Designing a nanobody against the immunity protein Imm1

The target is the immunity protein Imm1 from Actinomycetes, possibly a single domain of it: MSREPVLRATSESGDVILDPSEDALFMMFEDLEAGDSTYLIVESLTDATGQTYAQSARNDDGTYIVEYRDGRPDRHFGADAQDMRTAHSLIAGWACEIPGWREDVTWRPVSF

The starting nanobody, numbered sequentially rather than by an antibody scheme, is: EVQLVESGGGLVQAGGSLRLSCVASGITFDLNPMAWYRQPPGNERDWVATIFSRHIKYADSVKGRFTVSRDNAKNTLYLQMNSLEPEDTATYYCWDPIRHIWGQGTLVTVSS

Here is the predicted structure of the unmutated complex.
Amino acid sequence: MSREPVLRATSESGDVILDPSEDALFMMFEDLEAGDSTYLIVESLTDATGQTYAQSARNDDGTYIVEYRDGRPDRHFGADAQDMRTAHSLIAGWACEIPGWREDVTWRPVSF
Amino acid sequence: EVQLVESGGGLVQAGGSLRLSCVASGITFDLNPMAWYRQPPGNERDWVATIFSRHIKYADSVKGRFTVSRDNAKNTLYLQMNSLEPEDTATYYCWDPIRHIWGQGTLVTVSS
């Protein structure tokens, strides 16, 4: 039976969760909310280029940066989420392919 | 293999400025996120700043004096340090939290 993971979640501490559930991602967001971590990243491991991922960090005012990269550096998009639950919904929607996450907020292109 | 190499450290008088560089090799995507840490002599490593997408967070002790920037064409992360104080004396490290890779460090000494 194949056990090839397709997602990898990483926190500031370096802790890694393979194939995180919605609940595992929520716990990572709880760490951001409590100030115990500053960011999280979820990577698609099926893209060997490392160009498919989503990420979030908490701002000082309690809003959240949410971003995803769609396979290429010039396809990087960002939004601000009003609270932890919105940020979690977007990241979990991206990670678990739950319909609606693209339409739930206005995504803006981001370049570096 | 990914490597991070810091440079630009040196001896500077209080009130002076330095710009540190962190050159990354072997990276297949943008420097995002990346962080700067510092280790004062005889002390533990302290977080200095994190660049996450187009947003940057700073430790309270350096806000307004330090600026992080990134040049992806050169695979280089910068730390501009102004208004240096003797308490800024430390070995400065760049950190790739995704790959869990530290650079070798560059020593900054601020004389009073």
């Amino acid at each position: 039976m194949s056990r090839e993971p397709v997602l990898r979640a990483t926190s500031e501490s370096g802790d890694v969760i393979l194939d995180p559930s919605e609940d595992a991602l929520f716990m990572m967001f709880e760490d951001l909310e409590a100030g115990d971590s500053t960011y999280l990243i979820v990577e698609s491991l099926t893209d060997a280029t490392g160009q498919t991922y989503a990420q979030s960090a908490r701002n000082d005012d309690g809003t959240y940066i949410v971003e995803y990269r769609d396979g290429r550096p010039d396809r990087h998009f960002g939004a601000d989420a009003q609270d932890m639950r919105t940020a979690h919904s977007l990241i979990a929607g991206w990670a678990c392919e739950i319909p609606g996450w693209r339409e739930d907020v206005t995504w803006r292109p981001v370049s570096f | 293999e990914v490597q991070l190499v810091e440079s630009g450290g040196g001896l500077v008088q209080a009130g002076g400025s330095l710009r540190l560089s962190c050159v990354a090799s072997g990276i297949t995507f943008d420097l995002n996120p990346m962080a700067w840490y510092r280790q004062p002599p005889g002390n533990e490593r302290d977080w200095v700043a994190t660049i996450f997408s187009r947003h940057i967070k700073y430790a309270d002790s350096v806000k307004g004096r330090f600026t992080v920037s990134r040049d992806n064409a050169k695979n280089t992360l910068y730390l501009q340090m102004n208004s240096l104080e003797p308490e800024d004396t430390a070995t400065y490290y760049c950190w790739d939290p995704i790959r869990h890779i530290w650079g070798q460090g560059t020593l900054v000494t601020v004389s009073s």

All structures and changes in binding are computational predictions, with no measurement to confirm them.

Trial 1. The binder changes from N to R at position 32 in CDR1 and from R to Y at position 54 in CDR2. Both old residues touch target F112, and R54 also touches target V110. The pair is computed to be neutral, so the starting design stays. R32 hydrogen-bonds to the backbone of target G50 but sits near the like-charged target R69, while Y54 keeps only the V110 contact. Gains and losses may cancel.

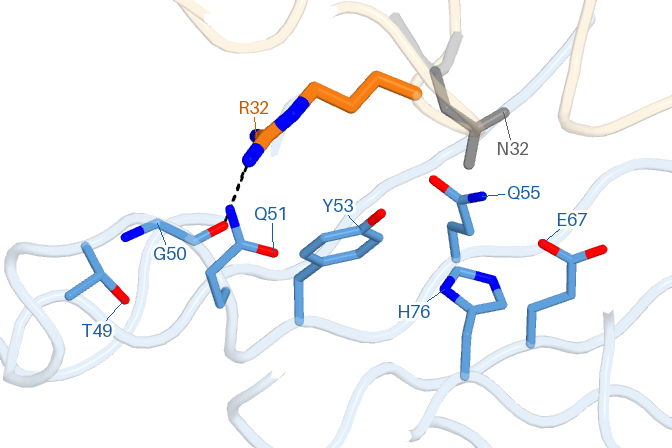
N to R at position 32 near target G50, Y53 and Q55, with the old side chain gray, the new one orange and target residues blue. Throughout, dashed lines are the polar contacts of just the one model drawn; the discussion ignores those that don't recur across predictions.

Trial 2. The replacement is D to Y at position 30 in CDR1, where aspartate forms a salt bridge with target R69 and touches F112. It is predicted to destabilize the complex and is dropped. The tyrosine cannot be placed reliably, so losing the charge pair is only a tentative explanation.

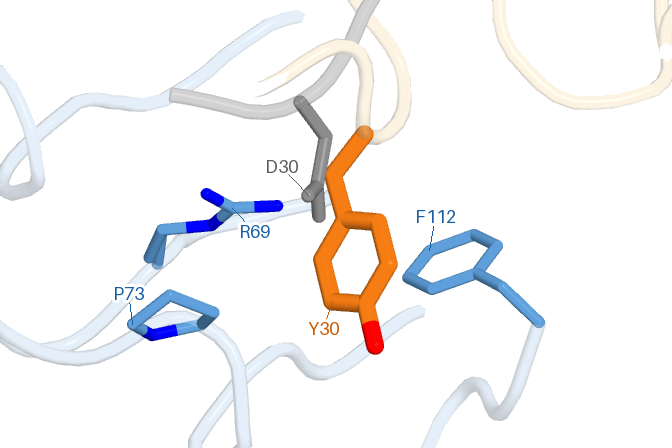
D to Y at position 30, with target R69, P73 and F112.

Trial 3. P to A at position 33 removes a CDR1 proline resting against target Y39 and I41. The result is about equal by the score, and proline stays. Alanine only grazes target I41 and Q55, but a new hydrogen bond from binder N32 to target Q55 may compensate.

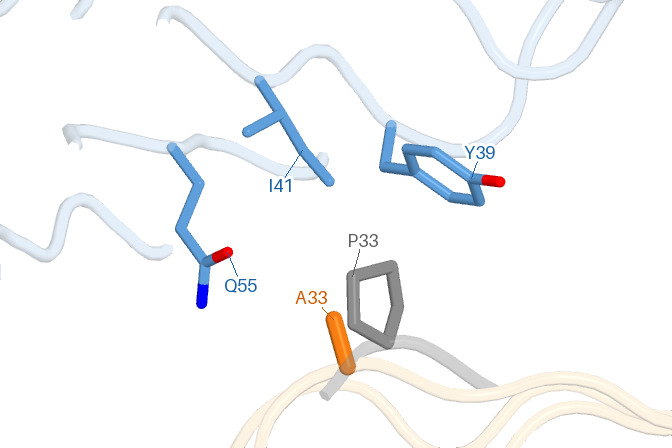
P to A at position 33, with target Y39, I41 and Q55.

Trial 4. N to D at position 32 puts a negative charge where asparagine touches target F112. This is computed to be strongly favorable and becomes the best design so far. D32 hydrogen-bonds to target Y53 and takes over the salt bridge to target R69 from binder D30. Binder L31 also settles against target H76, V110 and S111. A well-placed carboxylate probably anchors the loop and helps its neighbor pack.

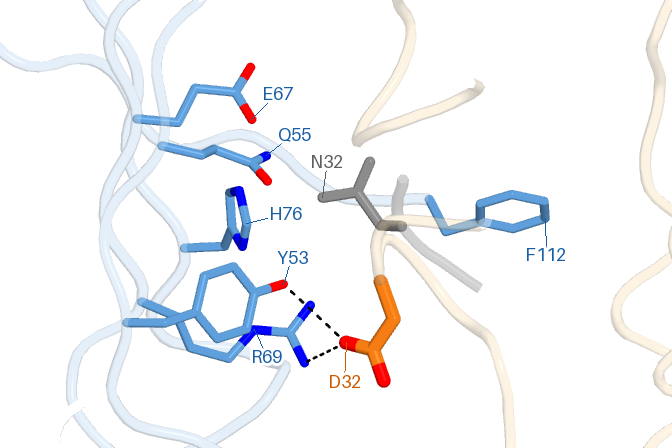
N to D at position 32, with target Y53, R69 and F112.

Trial 5. L to Y at position 31 alters the CDR1 residue nestled among target H76, V110, S111 and F112. The variant is expected to be a much weaker binder, so leucine stays. Tyrosine reaches only F112, suggesting that its larger, rigid ring fits this patch poorly.

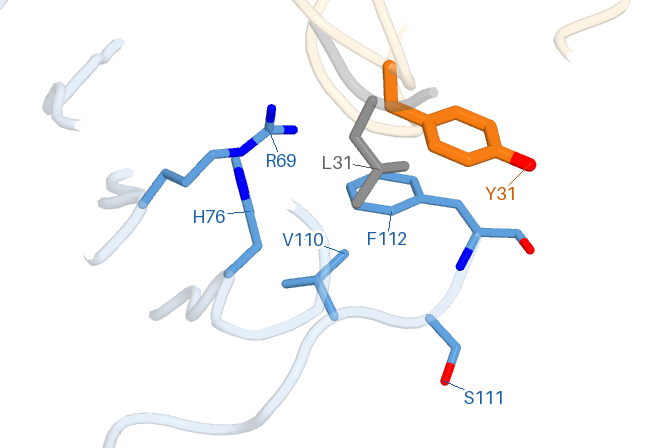
L to Y at position 31, with target H76, V110, S111 and F112.

Trial 6. In CDR3, H to Q at position 100 replaces a histidine that now touches and hydrogen-bonds to target R8 and T10. The replacement is predicted to stabilize the complex and is carried forward. Glutamine merely rests against R8, which does not explain the gain. The benefit may arise at target Y39, which gains packing from binder W47 and a hydrogen bond from binder T50, though it loses one from binder Y37.

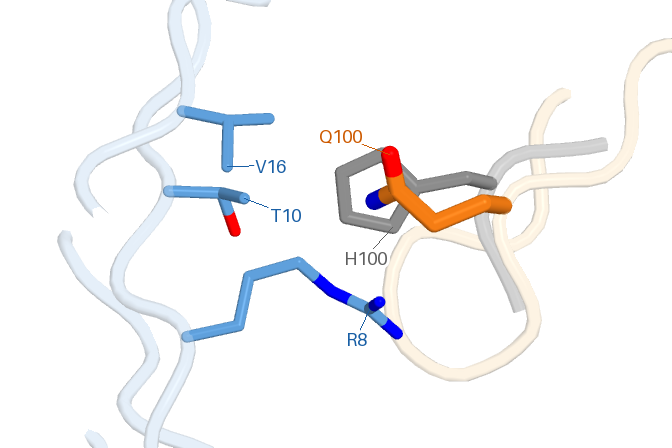
H to Q at position 100, with target R8, T10 and V16.

Trial 7. Q to L at position 100 makes the side chain lying against target R8 nonpolar. It is far inferior by the score, and glutamine stays. Leucine still touches R8, but binder W47 and T50 lose their recently gained interactions with target Y39, so the cost may be indirect.

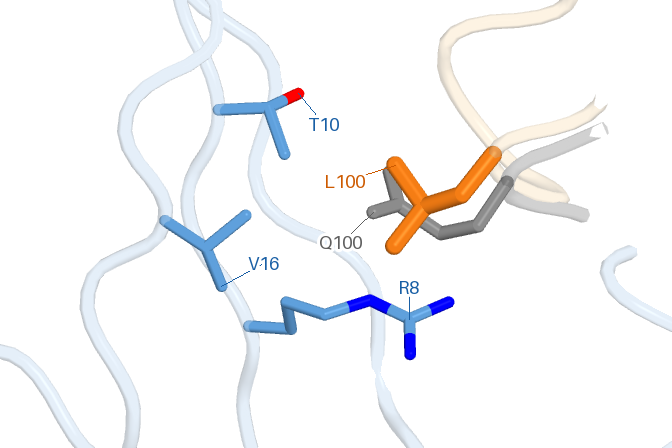
Q to L at position 100, with target R8, T10 and V16.

Trial 8. Q to F at position 100 swaps the same glutamine, beside target R8, for an aromatic ring. Predicted binding is essentially unchanged, and glutamine is retained. Phenylalanine spreads over target R8, T10 and V16 without evident benefit. Since it is tolerated and leucine is not, polarity alone cannot explain this position.

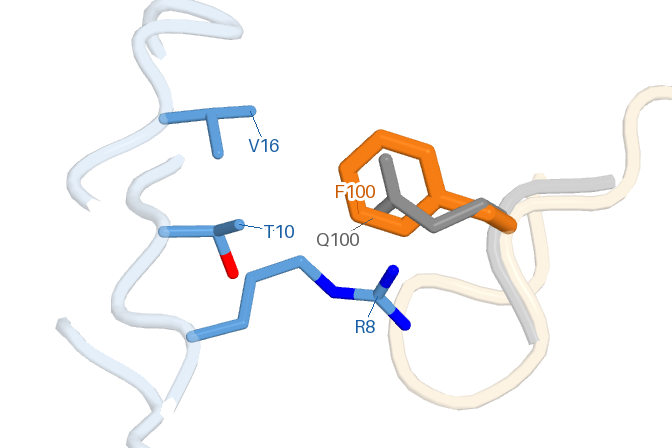
Q to F at position 100, with target R8, T10 and V16.

Trial 9. T to N at position 50 changes a CDR2 threonine that both presses against and hydrogen-bonds to target Y39. This is computed to be highly unfavorable and is discarded. Asparagine still touches Y39 but hydrogen-bonds to target T38 instead, and binder W47 loses its Y39 contact. A polar amide probably suits the tyrosine ring less than a compact, branched side chain does.

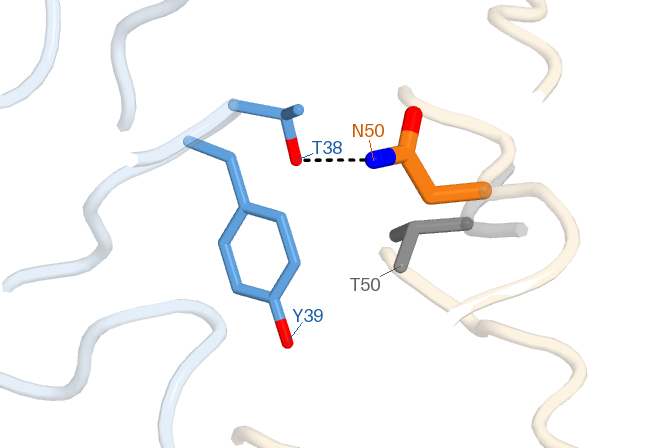
T to N at position 50, with target T38 and Y39.

Trial 10. F to Y at position 52 adds a hydroxyl to a CDR2 ring lying on target Y39, Q55 and A57. It is predicted to destabilize the complex greatly, so phenylalanine stays. Tyrosine keeps those contacts and hydrogen-bonds to target E67, but the nanobody shifts, and its framework Y37 loses a hydrogen bond to the backbone of target E12. Accommodating the hydroxyl seems to cost more than the new bond returns.

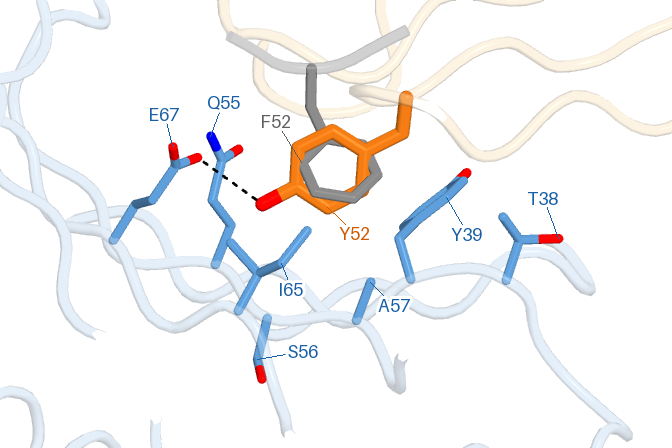
F to Y at position 52, with target Y39, Q55, A57 and E67.

Trial 11. T to V at position 50 substitutes a methyl for the hydroxyl that hydrogen-bonds to target Y39. The variant is expected to be a stronger binder and becomes the best design so far. Valine stays against Y39, which regains its hydrogen bond with binder Y37, and binder F52 adds contacts with target I41 and S56. Although some hydrogen bonds elsewhere disappear, the result suggests that threonine's shape matters more here than its hydroxyl.

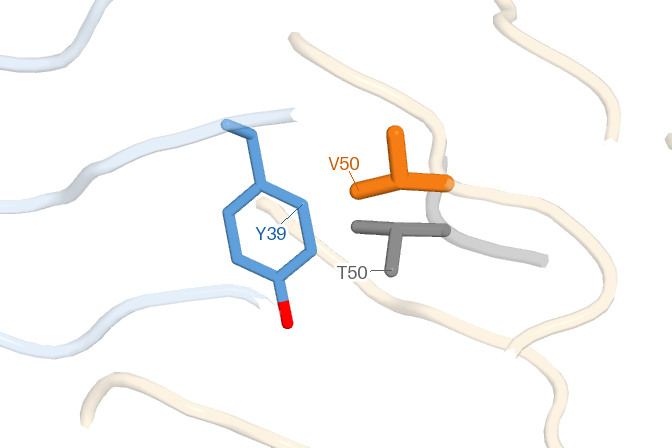
T to V at position 50, with target Y39.

Trial 12. L to F at position 31 comes with D to N at position 32. The leucine touches target H76, V110, S111 and F112, and the aspartate pairs with target R69. The combination is computed to be unfavorable and is not kept. F31 retains only the F112 contact, while N32 hydrogen-bonds to target Y53 and R69 without a salt bridge. Poorer packing, the missing charge or both could be responsible.

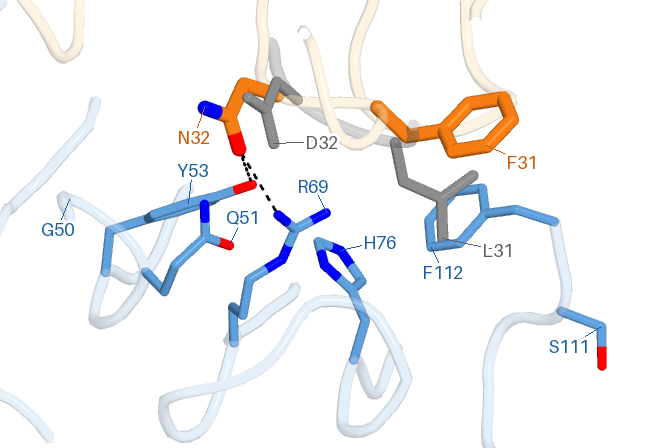
L to F at position 31 and D to N at position 32, with target Y53, R69, H76 and F112.

Trial 13. In CDR2, V to T at position 50 accompanies H to Y at position 55, where the old residues touch target Y39 and I65, respectively. The design is far inferior by the score and is set aside. T50 still meets target Y39, which loses its hydrogen bond to binder Y37, and Y55 covers target A57 and I65. Undoing trial 11 probably explains part of the loss, but the tyrosine's share is not isolated.

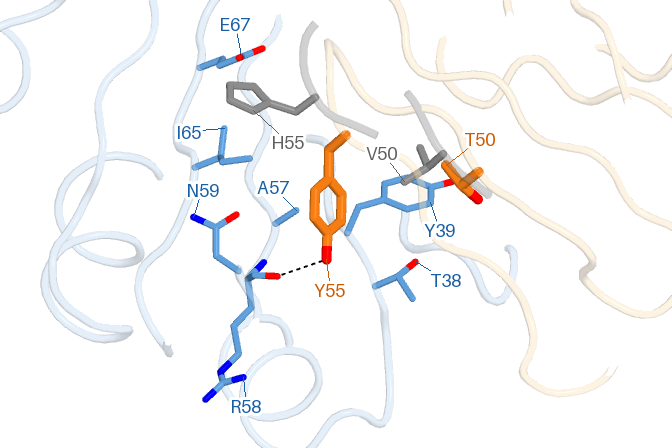
V to T at position 50 and H to Y at position 55, with target Y39, A57 and I65.

Trial 14. P to H at position 33 is combined with I to P at position 98 in CDR3. P33 now touches target I41 and Y53, while I98 lies against target G50 and Y53 and hydrogen-bonds through its backbone to target R8. A much weaker binder is expected, and neither replacement is kept. H33 touches target Y39 and hydrogen-bonds to Q55, while P98 keeps the backbone bond and meets target I41. Both leave target Y53, and binder L31 loses most of its packing, which together may account for the decline.

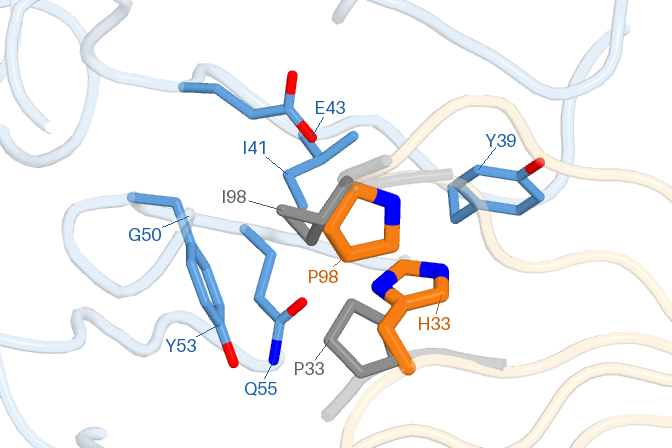
P to H at position 33 and I to P at position 98, with target Y39, I41, Y53 and Q55.

Trial 15. V to M at position 50 is paired with K to S at position 57, both in CDR2. Valine touches target Y39, and lysine lies along target A57 and N59, hydrogen-bonding to the latter. The pair is predicted to destabilize the complex severely and is dropped. M50 meets target Y39, but binder F52 loses contact with target Y39 and I41, and S57 only brushes target T38. Methionine may crowd its neighbor, serine may be too short, or both.

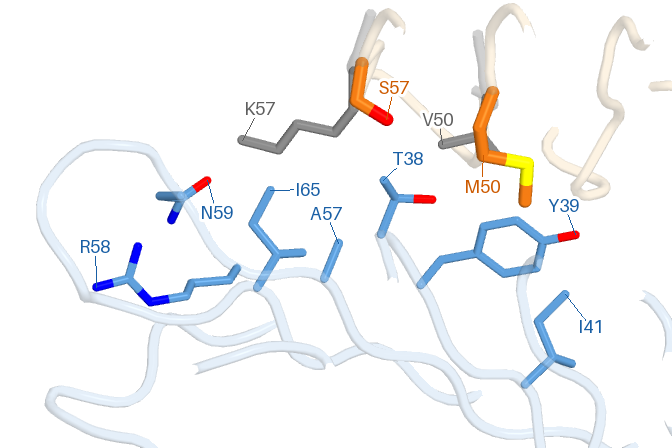
V to M at position 50 and K to S at position 57, with target T38, Y39, A57 and N59.

Trial 16. D to N at position 30 comes with F to L at position 52. The aspartate now touches only target F112, while the phenylalanine contacts target Y39, I41, Q55, S56 and A57. The design is superior by the score, and both replacements are kept. N30 stays against target F112, and L52 against target Y39 and Q55. Binder S53 gains contact with target H76, and binder H55 hydrogen-bonds to target E67. The smaller leucine may let CDR2 settle, and an unpaired charge at position 30 may be dispensable, but neither replacement can be credited alone.

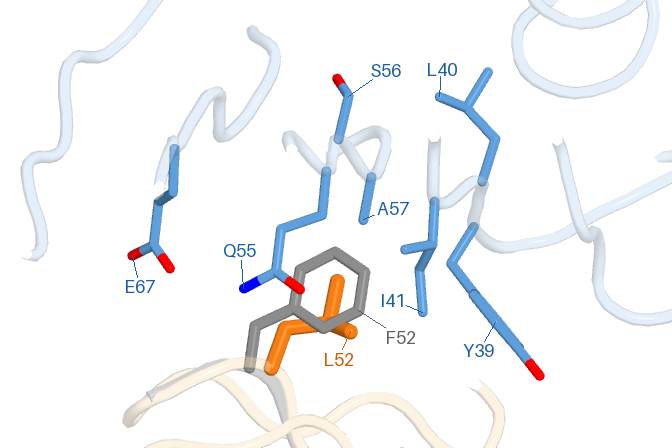
F to L at position 52, with target Y39, I41, Q55 and A57.

The overall best design comes from trial 16 and is predicted to bind far more strongly than the start. It carries N30, D32, V50, L52 and Q100, and its sequence is: EVQLVESGGGLVQAGGSLRLSCVASGITFNLDPMAWYRQPPGNERDWVAVILSRHIKYADSVKGRFTVSRDNAKNTLYLQMNSLEPEDTATYYCWDPIRQIWGQGTLVTVSS

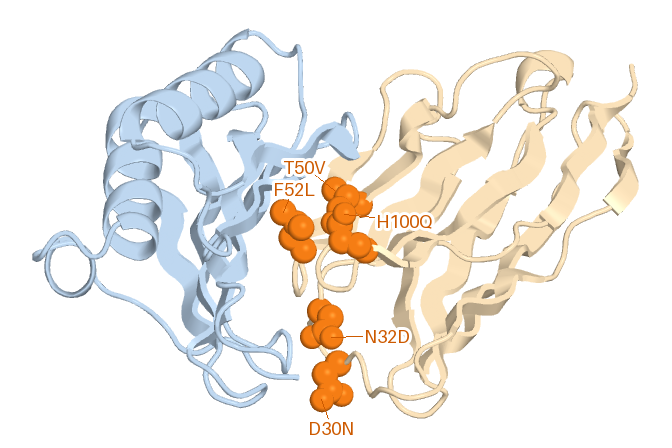
The final complex, with the target pale blue, the binder pale orange and side chains that differ from the start as orange spheres.

Against Imm1, the predictions most clearly favor aspartate at binder position 32, facing target R69, beside a leucine at 31 that fits among target H76, V110, S111 and F112. Around target Y39 they favor modest aliphatic side chains: valine at binder position 50 and leucine at 52, the latter tested only alongside asparagine at 30. At position 100, next to target R8, glutamine and phenylalanine do about equally well. Binder P33 and I98 on target Y53, H55 on target I65 and K57 on target N59 seem worth keeping, though that evidence comes from paired replacements, and alanine is tolerated at 33.

The predictions argue against tyrosine at binder positions 30, 31 and 52, asparagine at 50 and leucine at 100, and less certainly against phenylalanine at 31 and methionine at 50. Overall, they favor a well-placed charge and side chains sized to preserve their neighbors' packing over added bulk or extra hydrogen bonds.